Engineer: The target is a bacterial mycothiol acetyltransferase: MEVDLVIRPAAACDCETIASFNCHLAMESEGRLLDRNVVAGGVARALEHPAYCRYFVAEIQGQVIGQTMITFEWSDWENGLIWWIQSVYIHPDYRRQGYFRKIFEWIVEQVRQDPDAVGLRLYVDRHNQPALATYEKLGMSRMDYLIYELKYKQDGDS

The starting design is a 63-residue minibinder: GEEDDEYFDRLLNLFMDDLMLMFFMNKGKSLSEDEIREKAEEFAEENGIDSEKLFEEALAEMQ

Modelled complex:
Amino acid sequence: MEVDLVIRPAAACDCETIASFNCHLAMESEGRLLDRNVVAGGVARALEHPAYCRYFVAEIQGQVIGQTMITFEWSDWENGLIWWIQSVYIHPDYRRQGYFRKIFEWIVEQVRQDPDAVGLRLYVDRHNQPALATYEKLGMSRMDYLIYELKYKQDGDS
Amino acid sequence: GEEDDEYFDRLLNLFMDDLMLMFFMNKGKSLSEDEIREKAEEFAEENGIDSEKLFEEALAEMQ
């Protein structure tokens, strides 16, 4: 049961697996069929820009079974980086085994250990009361700001 | 008994982990109560626990 879950930064060799997971995530969450080649290209570019975004993969016995994608925001007022959790994905065969909480706790620990980190944030629909309650139970607090957007692209959903 | 309560509570925590994962996968978009109930029924059947109790306690955890 408690096998060694290892979470590490993604490397170039993980690109195909991450692209596959992103395609499955889009289908499972939004019913969207993504172009695998476009997604793989986007993942490869993300891996080349670790100051802006990073993938971390979760492994069991050398097999990647999950991932999280983090982006970073500079806060000049706090003189540091805000970590944003953009997504978490776990292969269906490994769900309901406590691995989500291990991934989340690992992210929190990375933030605590990073002397440049000043916060950890995520987006949630403010009317999604179950999610709000869940995040508060995980120790997060709701901020009072709203997010406003001016879109320039018709498809660029993540 | 107390062991039955501990077994149920452990499974409730695993079910809540799966719901939390779905919120992170779904970019924070809602799951309907019907969707949560369906998932609770599937999980409860697989694990031999009371599905209505699981559903009600999961909802209580999210309120």

Where do they meet?

Analyst: The binder's first helix lies across a hydrophobic target patch including Val88, Ile90, Phe100 and Tyr135. The target's Arg96 flanks it on one side, and Asn128, Pro130 and Thr134 on the other. All structures and binding outcomes here are predictions, with no measurements behind them.

Engineer: Call the best design so far the template. In what direction, if any, would the binder replacements L14K and K29L move predicted binding?

Analyst: Downward. Leu14, in the first helix, rests against target Arg96 and Gln97, while the backbone of loop residue Lys29 hydrogen-bonds to target Asn128. A lysine near Arg96 may be repelled, but the variant has no reliable placement to confirm that.

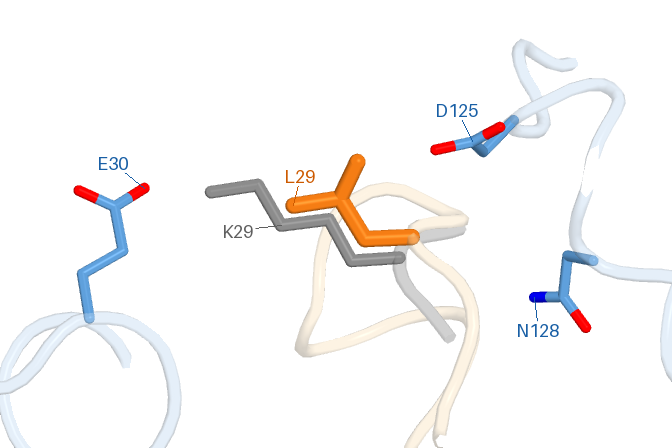
K29L near target Glu30, Asp125 and Asn128, with the old side chain gray, the new orange and target residues blue. Throughout, dashed lines are the polar contacts of just the one model drawn; the description keeps to bonds found in a majority of the models.

Engineer: My colleague expects M62R with Q63D to bind more poorly than the template. Do the predictions agree?

Analyst: Yes, much more poorly. Met62, in the third helix, covers target Pro130, and terminal Gln63 grazes target Ala133. Charges may suit this nonpolar spot badly, though no dependable complex emerges.

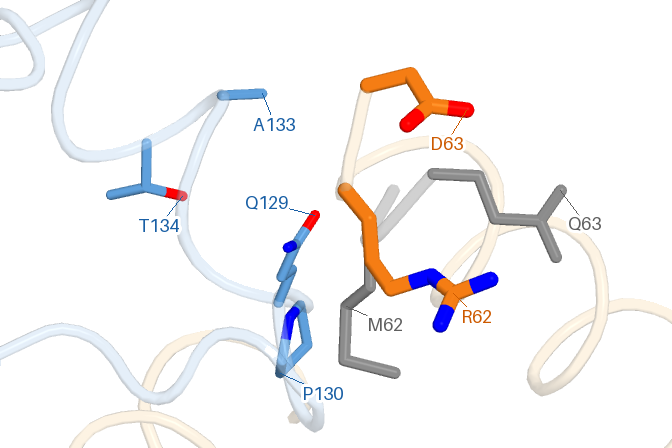
M62R and Q63D near target Pro130 and Ala133.

Engineer: Is D18E with L21F predicted to bind better, worse or the same?

Analyst: Worse. In the first helix, Asp18 forms a salt bridge with target Arg96, and Leu21 nestles among target Val88, Ile90, Arg95 and Phe100. A ring could crowd that pocket, but the variant's position is uncertain and neither replacement is isolated.

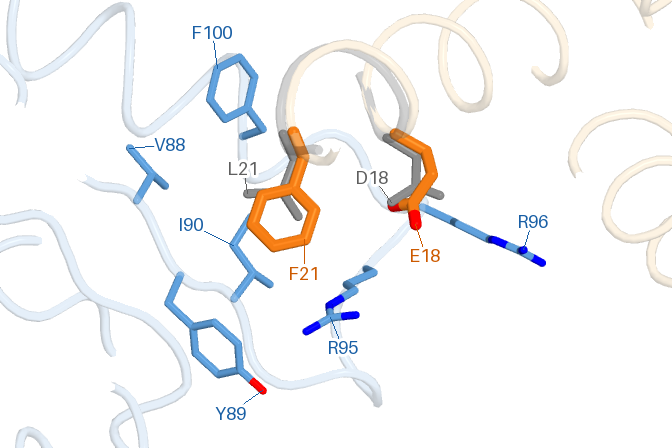
D18E and L21F near target Val88, Arg96 and Phe100.

Engineer: Is F23L with F43Y modelled as a tighter or looser binder?

Analyst: Neither, so the template stays. In the first helix, leucine keeps Phe23's contacts with target Pro130 and Ala131 but loses Thr134. In the second, tyrosine leans on target Arg96 as Phe43 does. Position 23 apparently needs no ring.

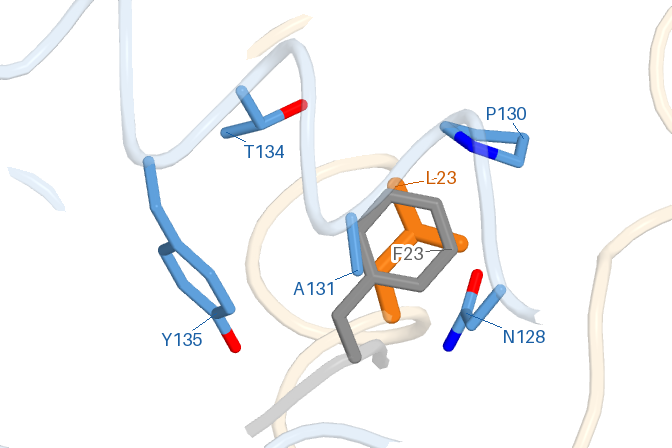
F23L near target Pro130, Ala131 and Thr134.

Engineer: Which way would L21V with M62E move computed binding?

Analyst: It stays about level, and the template stands. The shorter Val21 loses target Val88 but keeps the rest of its pocket. Glu62 trades target Pro130 for Ala133 and approaches the like-charged Glu136. New target contacts from the binder's Met20 and Phe23 may offset the losses.

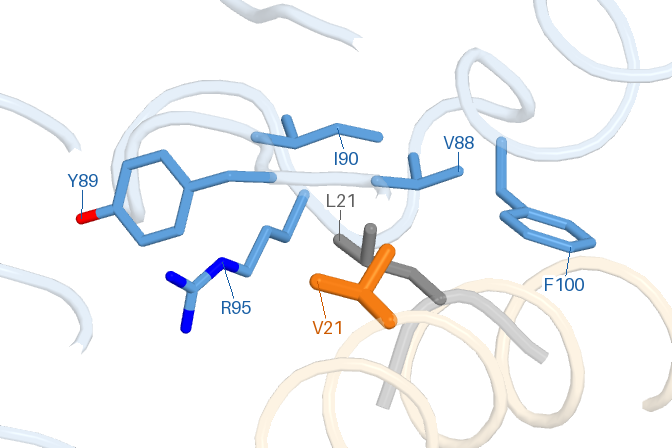
L21V among target Val88, Ile90 and Phe100.

Engineer: Is my colleague right to expect poorer binding from S30H?

Analyst: No, predicted binding is stronger. Ser30, in the loop after the first helix, only brushes target His127 and Asn128. Histidine settles against Asn128, probably because its larger polar ring can span the gap. S30H enters the template.

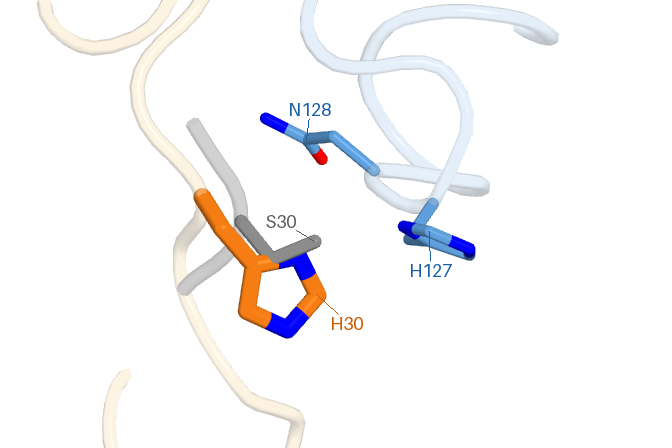
S30H beside target His127 and Asn128.

Engineer: Does M20L with Q63W come out better, worse or the same for predicted binding?

Analyst: Much worse. Met20, in the first helix, touches target Phe100, Thr134 and Leu138; leucine keeps only Phe100 and adds Tyr135. Trp63 reaches target Pro130, but the binder's Phe23 and Phe24 lose backbone hydrogen bonds to the target. Either branching at 20 or bulk at 63 could be unseating the helix.

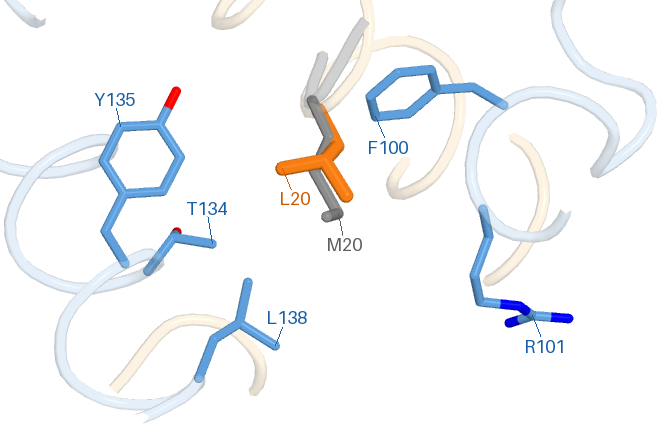
M20L near target Phe100, Tyr135 and Leu138.

Engineer: Would you expect L21W with F23H to bind tighter or looser?

Analyst: Far looser, with no trustworthy arrangement predicted. Tryptophan may overfill Leu21's pocket. Histidine also puts a polar ring where Phe23 now lies along target Pro130, Ala131, Thr134 and Tyr135, so the cause is unresolved.

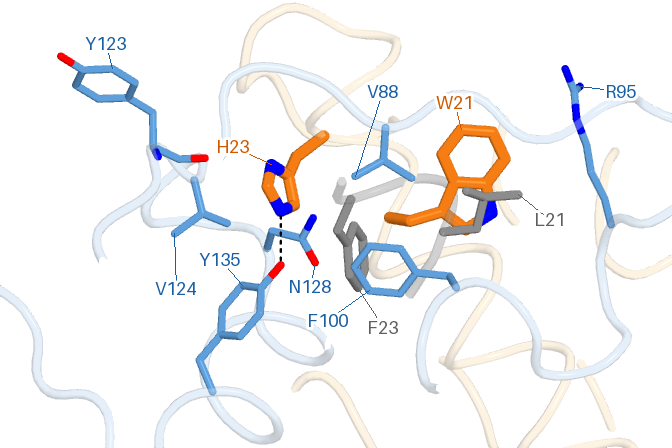
L21W and F23H near target Val88, Phe100 and Tyr135.

Engineer: Where would D18L with M20I send predicted binding?

Analyst: Steeply downward, and the binder finds no clear seat. Leucine cannot keep Asp18's salt bridge to target Arg96, and isoleucine lacks Met20's flexible reach toward target Leu138. Either could contribute.

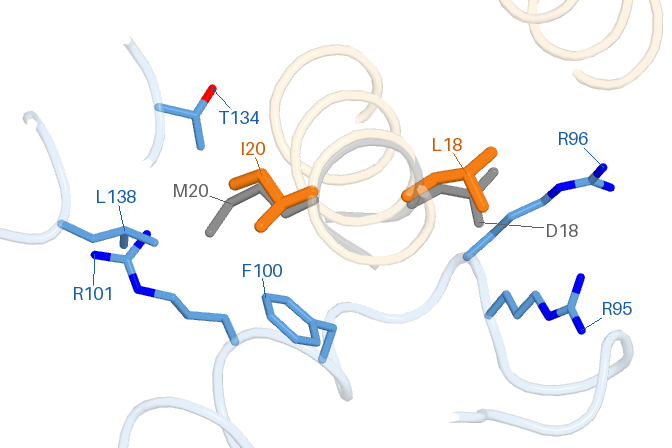
D18L and M20I near target Arg96, Phe100 and Leu138.

Engineer: My colleague thinks D18E with E61W binds more poorly. Is that the prediction?

Analyst: No, it is expected to bind more strongly, and both replacements join the template. Glu18 preserves the salt bridge to target Arg96. In the third helix, Glu61 by now scarcely reaches target Lys137, whereas tryptophan lies against both Lys137 and Thr134. That broader surface plausibly helps, though credit cannot be divided. With Glu18 tolerated here, L21F looks the likelier problem in their earlier pairing.

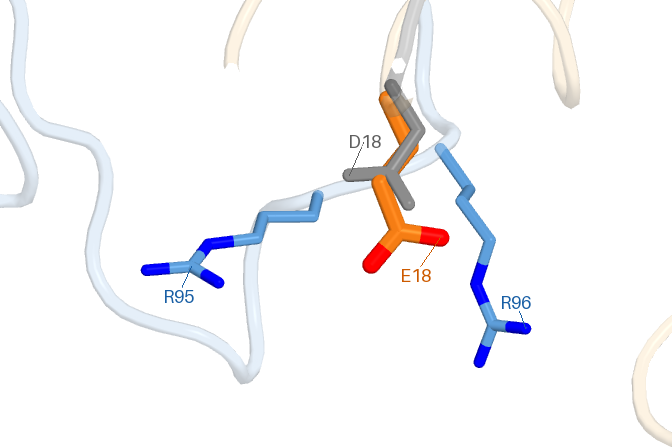
D18E beside target Arg95 and Arg96.

Engineer: Better, worse or the same in the predictions for F24L with F43M?

Analyst: Worse. Phe24, in the first helix, reaches deep among target Ile85, Val88, Phe100, Phe104, Leu122, Tyr135 and Leu138. Leucine retains only Val88 and Phe100, while Met43 still meets target Arg96. An underfilled pocket is a likely cause, although the binder's Asp17 also loses hydrogen bonds to the target backbone.

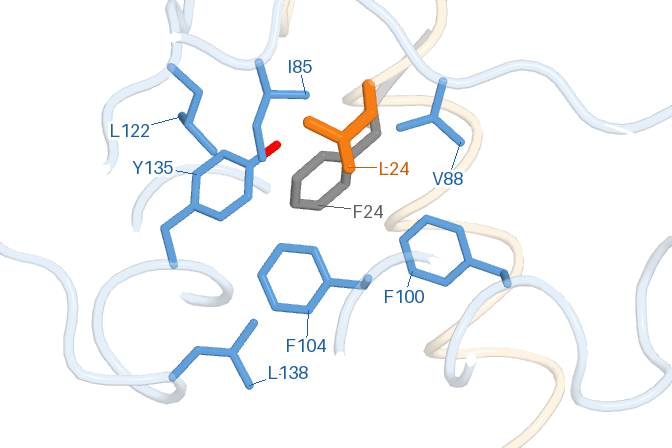
F24L among target Val88, Phe100, Phe104 and Leu122.

Engineer: Is H30S with M62L a tighter or looser binder, as computed?

Analyst: Much looser. His30 in this template hydrogen-bonds to target Asp125 and rests on Asn128; serine merely skims Asn128. Leu62 keeps methionine's contact with target Pro130. Since histidine helps on its own, its removal is the more plausible cause.

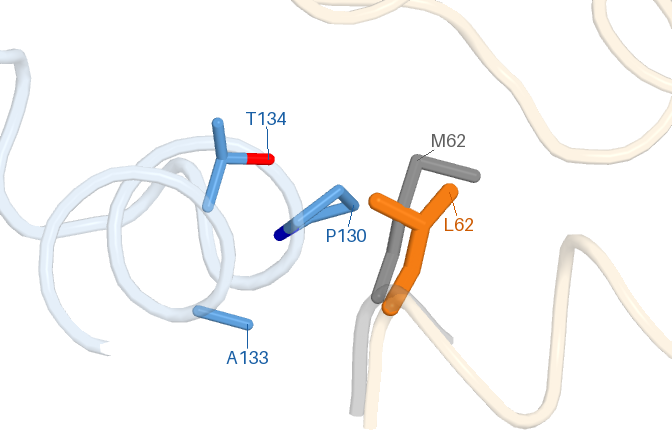
M62L near target Pro130, Ala133 and Thr134.

Engineer: In what direction would F23S with K29N shift predicted binding?

Analyst: Sharply downward. Serine removes the ring lying along target Pro130 through Tyr135, and asparagine shortens Lys29, which now hydrogen-bonds to the backbone of target Glu28. With no credible docking, the effects cannot be separated.

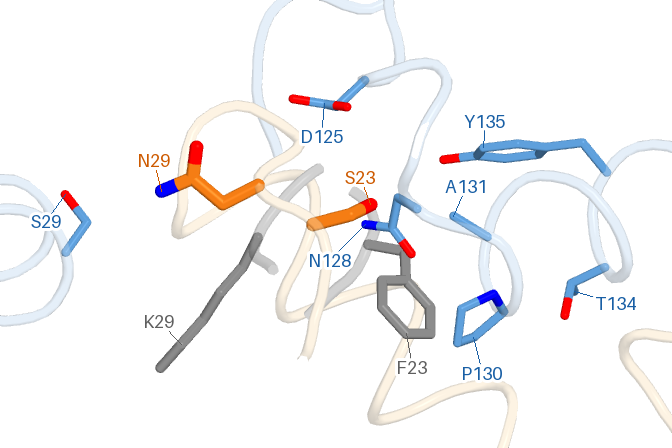
F23S and K29N near target Asn128, Thr134 and Tyr135.

Engineer: Is F23R with E46D expected to bind more poorly, as my colleague believes?

Analyst: Yes, by a wide margin, and its placement is unresolved. Arginine brings a long, charged side chain to Phe23's largely nonpolar surroundings. Aspartate shortens Glu46 in the second helix, possibly breaking its salt bridge with target Arg96.

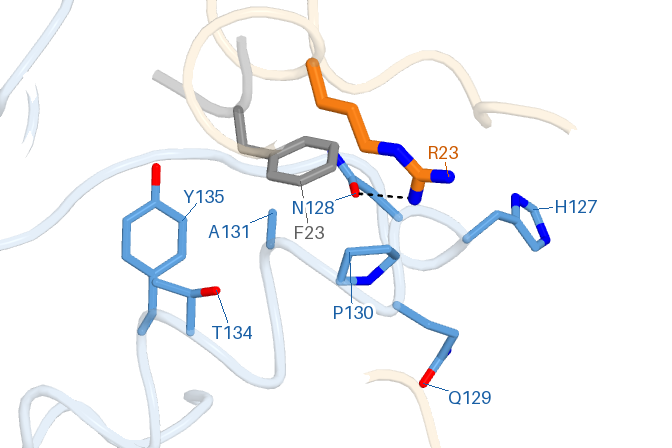
F23R near target Pro130, Ala131 and Thr134.

Engineer: Is modelled binding better, worse or the same with M22Y?

Analyst: Worse. Met22, in the first helix, lies against target Arg95. Tyrosine gives that up for a glancing contact with target Glu28, and the binder's Asp17 loses hydrogen bonds to the backbone of target Gly98, Tyr99 and Phe100. The rigid ring may disturb how the helix sits.

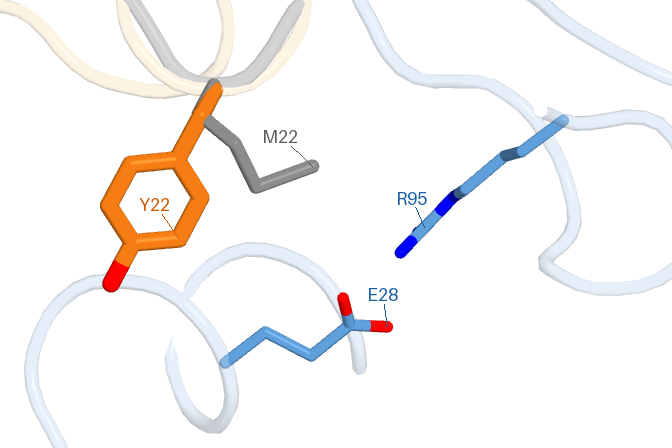
M22Y between target Glu28 and Arg95.

Engineer: Tighter or looser, by prediction, for F23S with M62L?

Analyst: Tighter, and both are carried into the template. Ser23 gives up target Pro130 but stays against Ala131, Thr134 and Tyr135, and adds a hydrogen bond to Thr134. Leu62 still covers Pro130. The small hydroxyl side chain may suit this polar edge, though neither replacement is isolated. Their earlier setbacks therefore probably owe more to their partners, K29N and H30S.

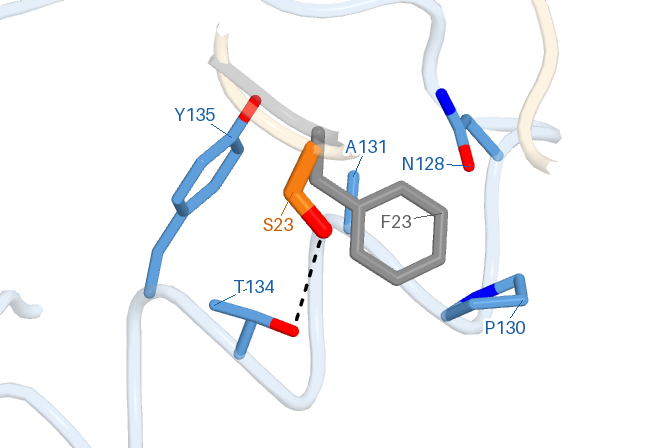
F23S beside target Ala131, Thr134 and Tyr135.

Engineer: Which way does computed binding go with L21F and M22I?

Analyst: Far downward, with no convincing complex. Isoleucine may disrupt Met22's contact with target Arg95. Phenylalanine again enlarges position 21, and every variant with a ring there fares badly, suggesting limited room beside target Val88 and Ile90.

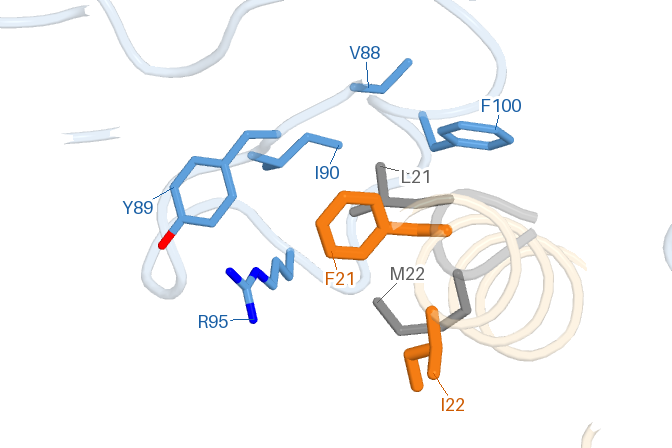
L21F and M22I near target Val88, Ile90 and Arg95.

Engineer: My colleague expects H30Y with L62K to weaken binding. Does that hold?

Analyst: Yes, predicted binding is much weaker. In the template, His30 and Leu62 both touch target Pro130. Tyr30 moves to target Asp125, His127 and Asn128, while Lys62 hardly reaches target Ala133. The whole binder shifts, and its Asp17 loses hydrogen bonds to the target backbone, so Tyr30's new contacts evidently do not compensate.

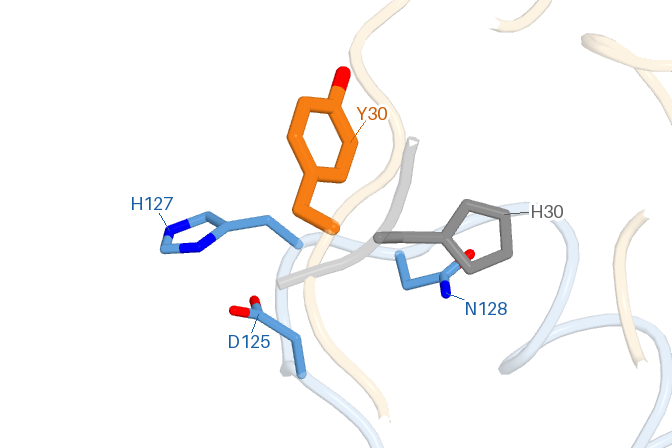
H30Y near target Asp125, His127 and Asn128, with the old binder laid onto the new pose.

Engineer: Is L21M with K27L predicted to be better, worse or the same?

Analyst: Far worse, with no secure placement. Loop residue Lys27 runs along target Gln86, Tyr123 and Val124 and hydrogen-bonds to the backbone of Ile85 and Gln86. Leucine has no amine for those bonds. Methionine may also fit Leu21's pocket poorly, so the blame remains open.

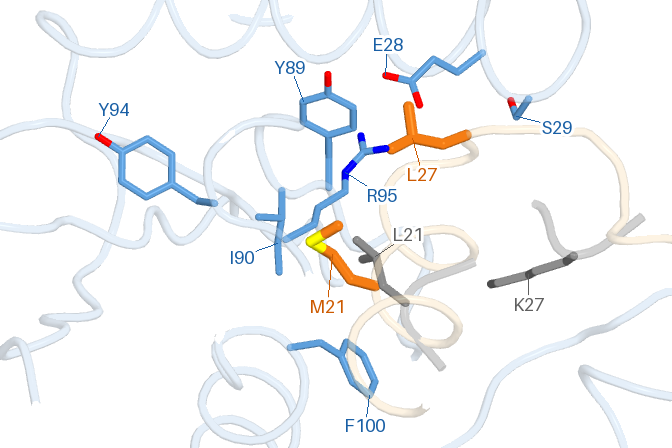
K27L and L21M, laid onto the earlier design's pose, with target Tyr89, Ile90, Arg95 and Phe100.

Engineer: Which design is best overall?

Analyst: The template carrying D18E, F23S, S30H, E61W and M62L. It is predicted to bind far better than the start, with a confidently modelled interface.

Its sequence is: GEEDDEYFDRLLNLFMDELMLMSFMNKGKHLSEDEIREKAEEFAEENGIDSEKLFEEALAWLQ

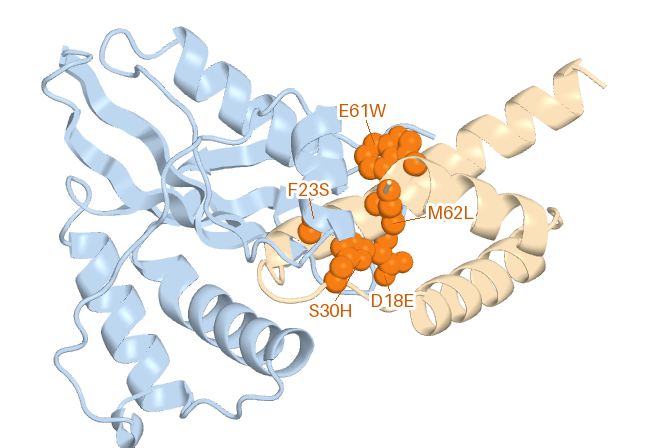
The final complex, with the target pale blue, the binder pale orange and side chains that differ from the start as orange spheres.

Engineer: What does this target want from a binder?

Analyst: The predictions favor a hydrophobic core on the first helix: a large aromatic at 24, a modest aliphatic such as leucine at 21, and flexible methionines at 20 and 22. Around it they favor polar anchors, with Asp17 bonding to the target backbone from Gly98 to Arg101, an acid at 18 facing target Arg96, and Ser23 meeting target Thr134. In the loop they favor Lys27, Lys29 and His30, and in the third helix Trp61 against target Lys137 and Leu62 over target Pro130.

They argue against rings at 21 or 22, shrinking Phe24, removing the charge at 18 or 27, and placing a positive charge at 62. Most of these preferences come from paired replacements, so they remain inferences; the gain from histidine at 30 and the cost of tyrosine at 22 are the ones seen in isolation.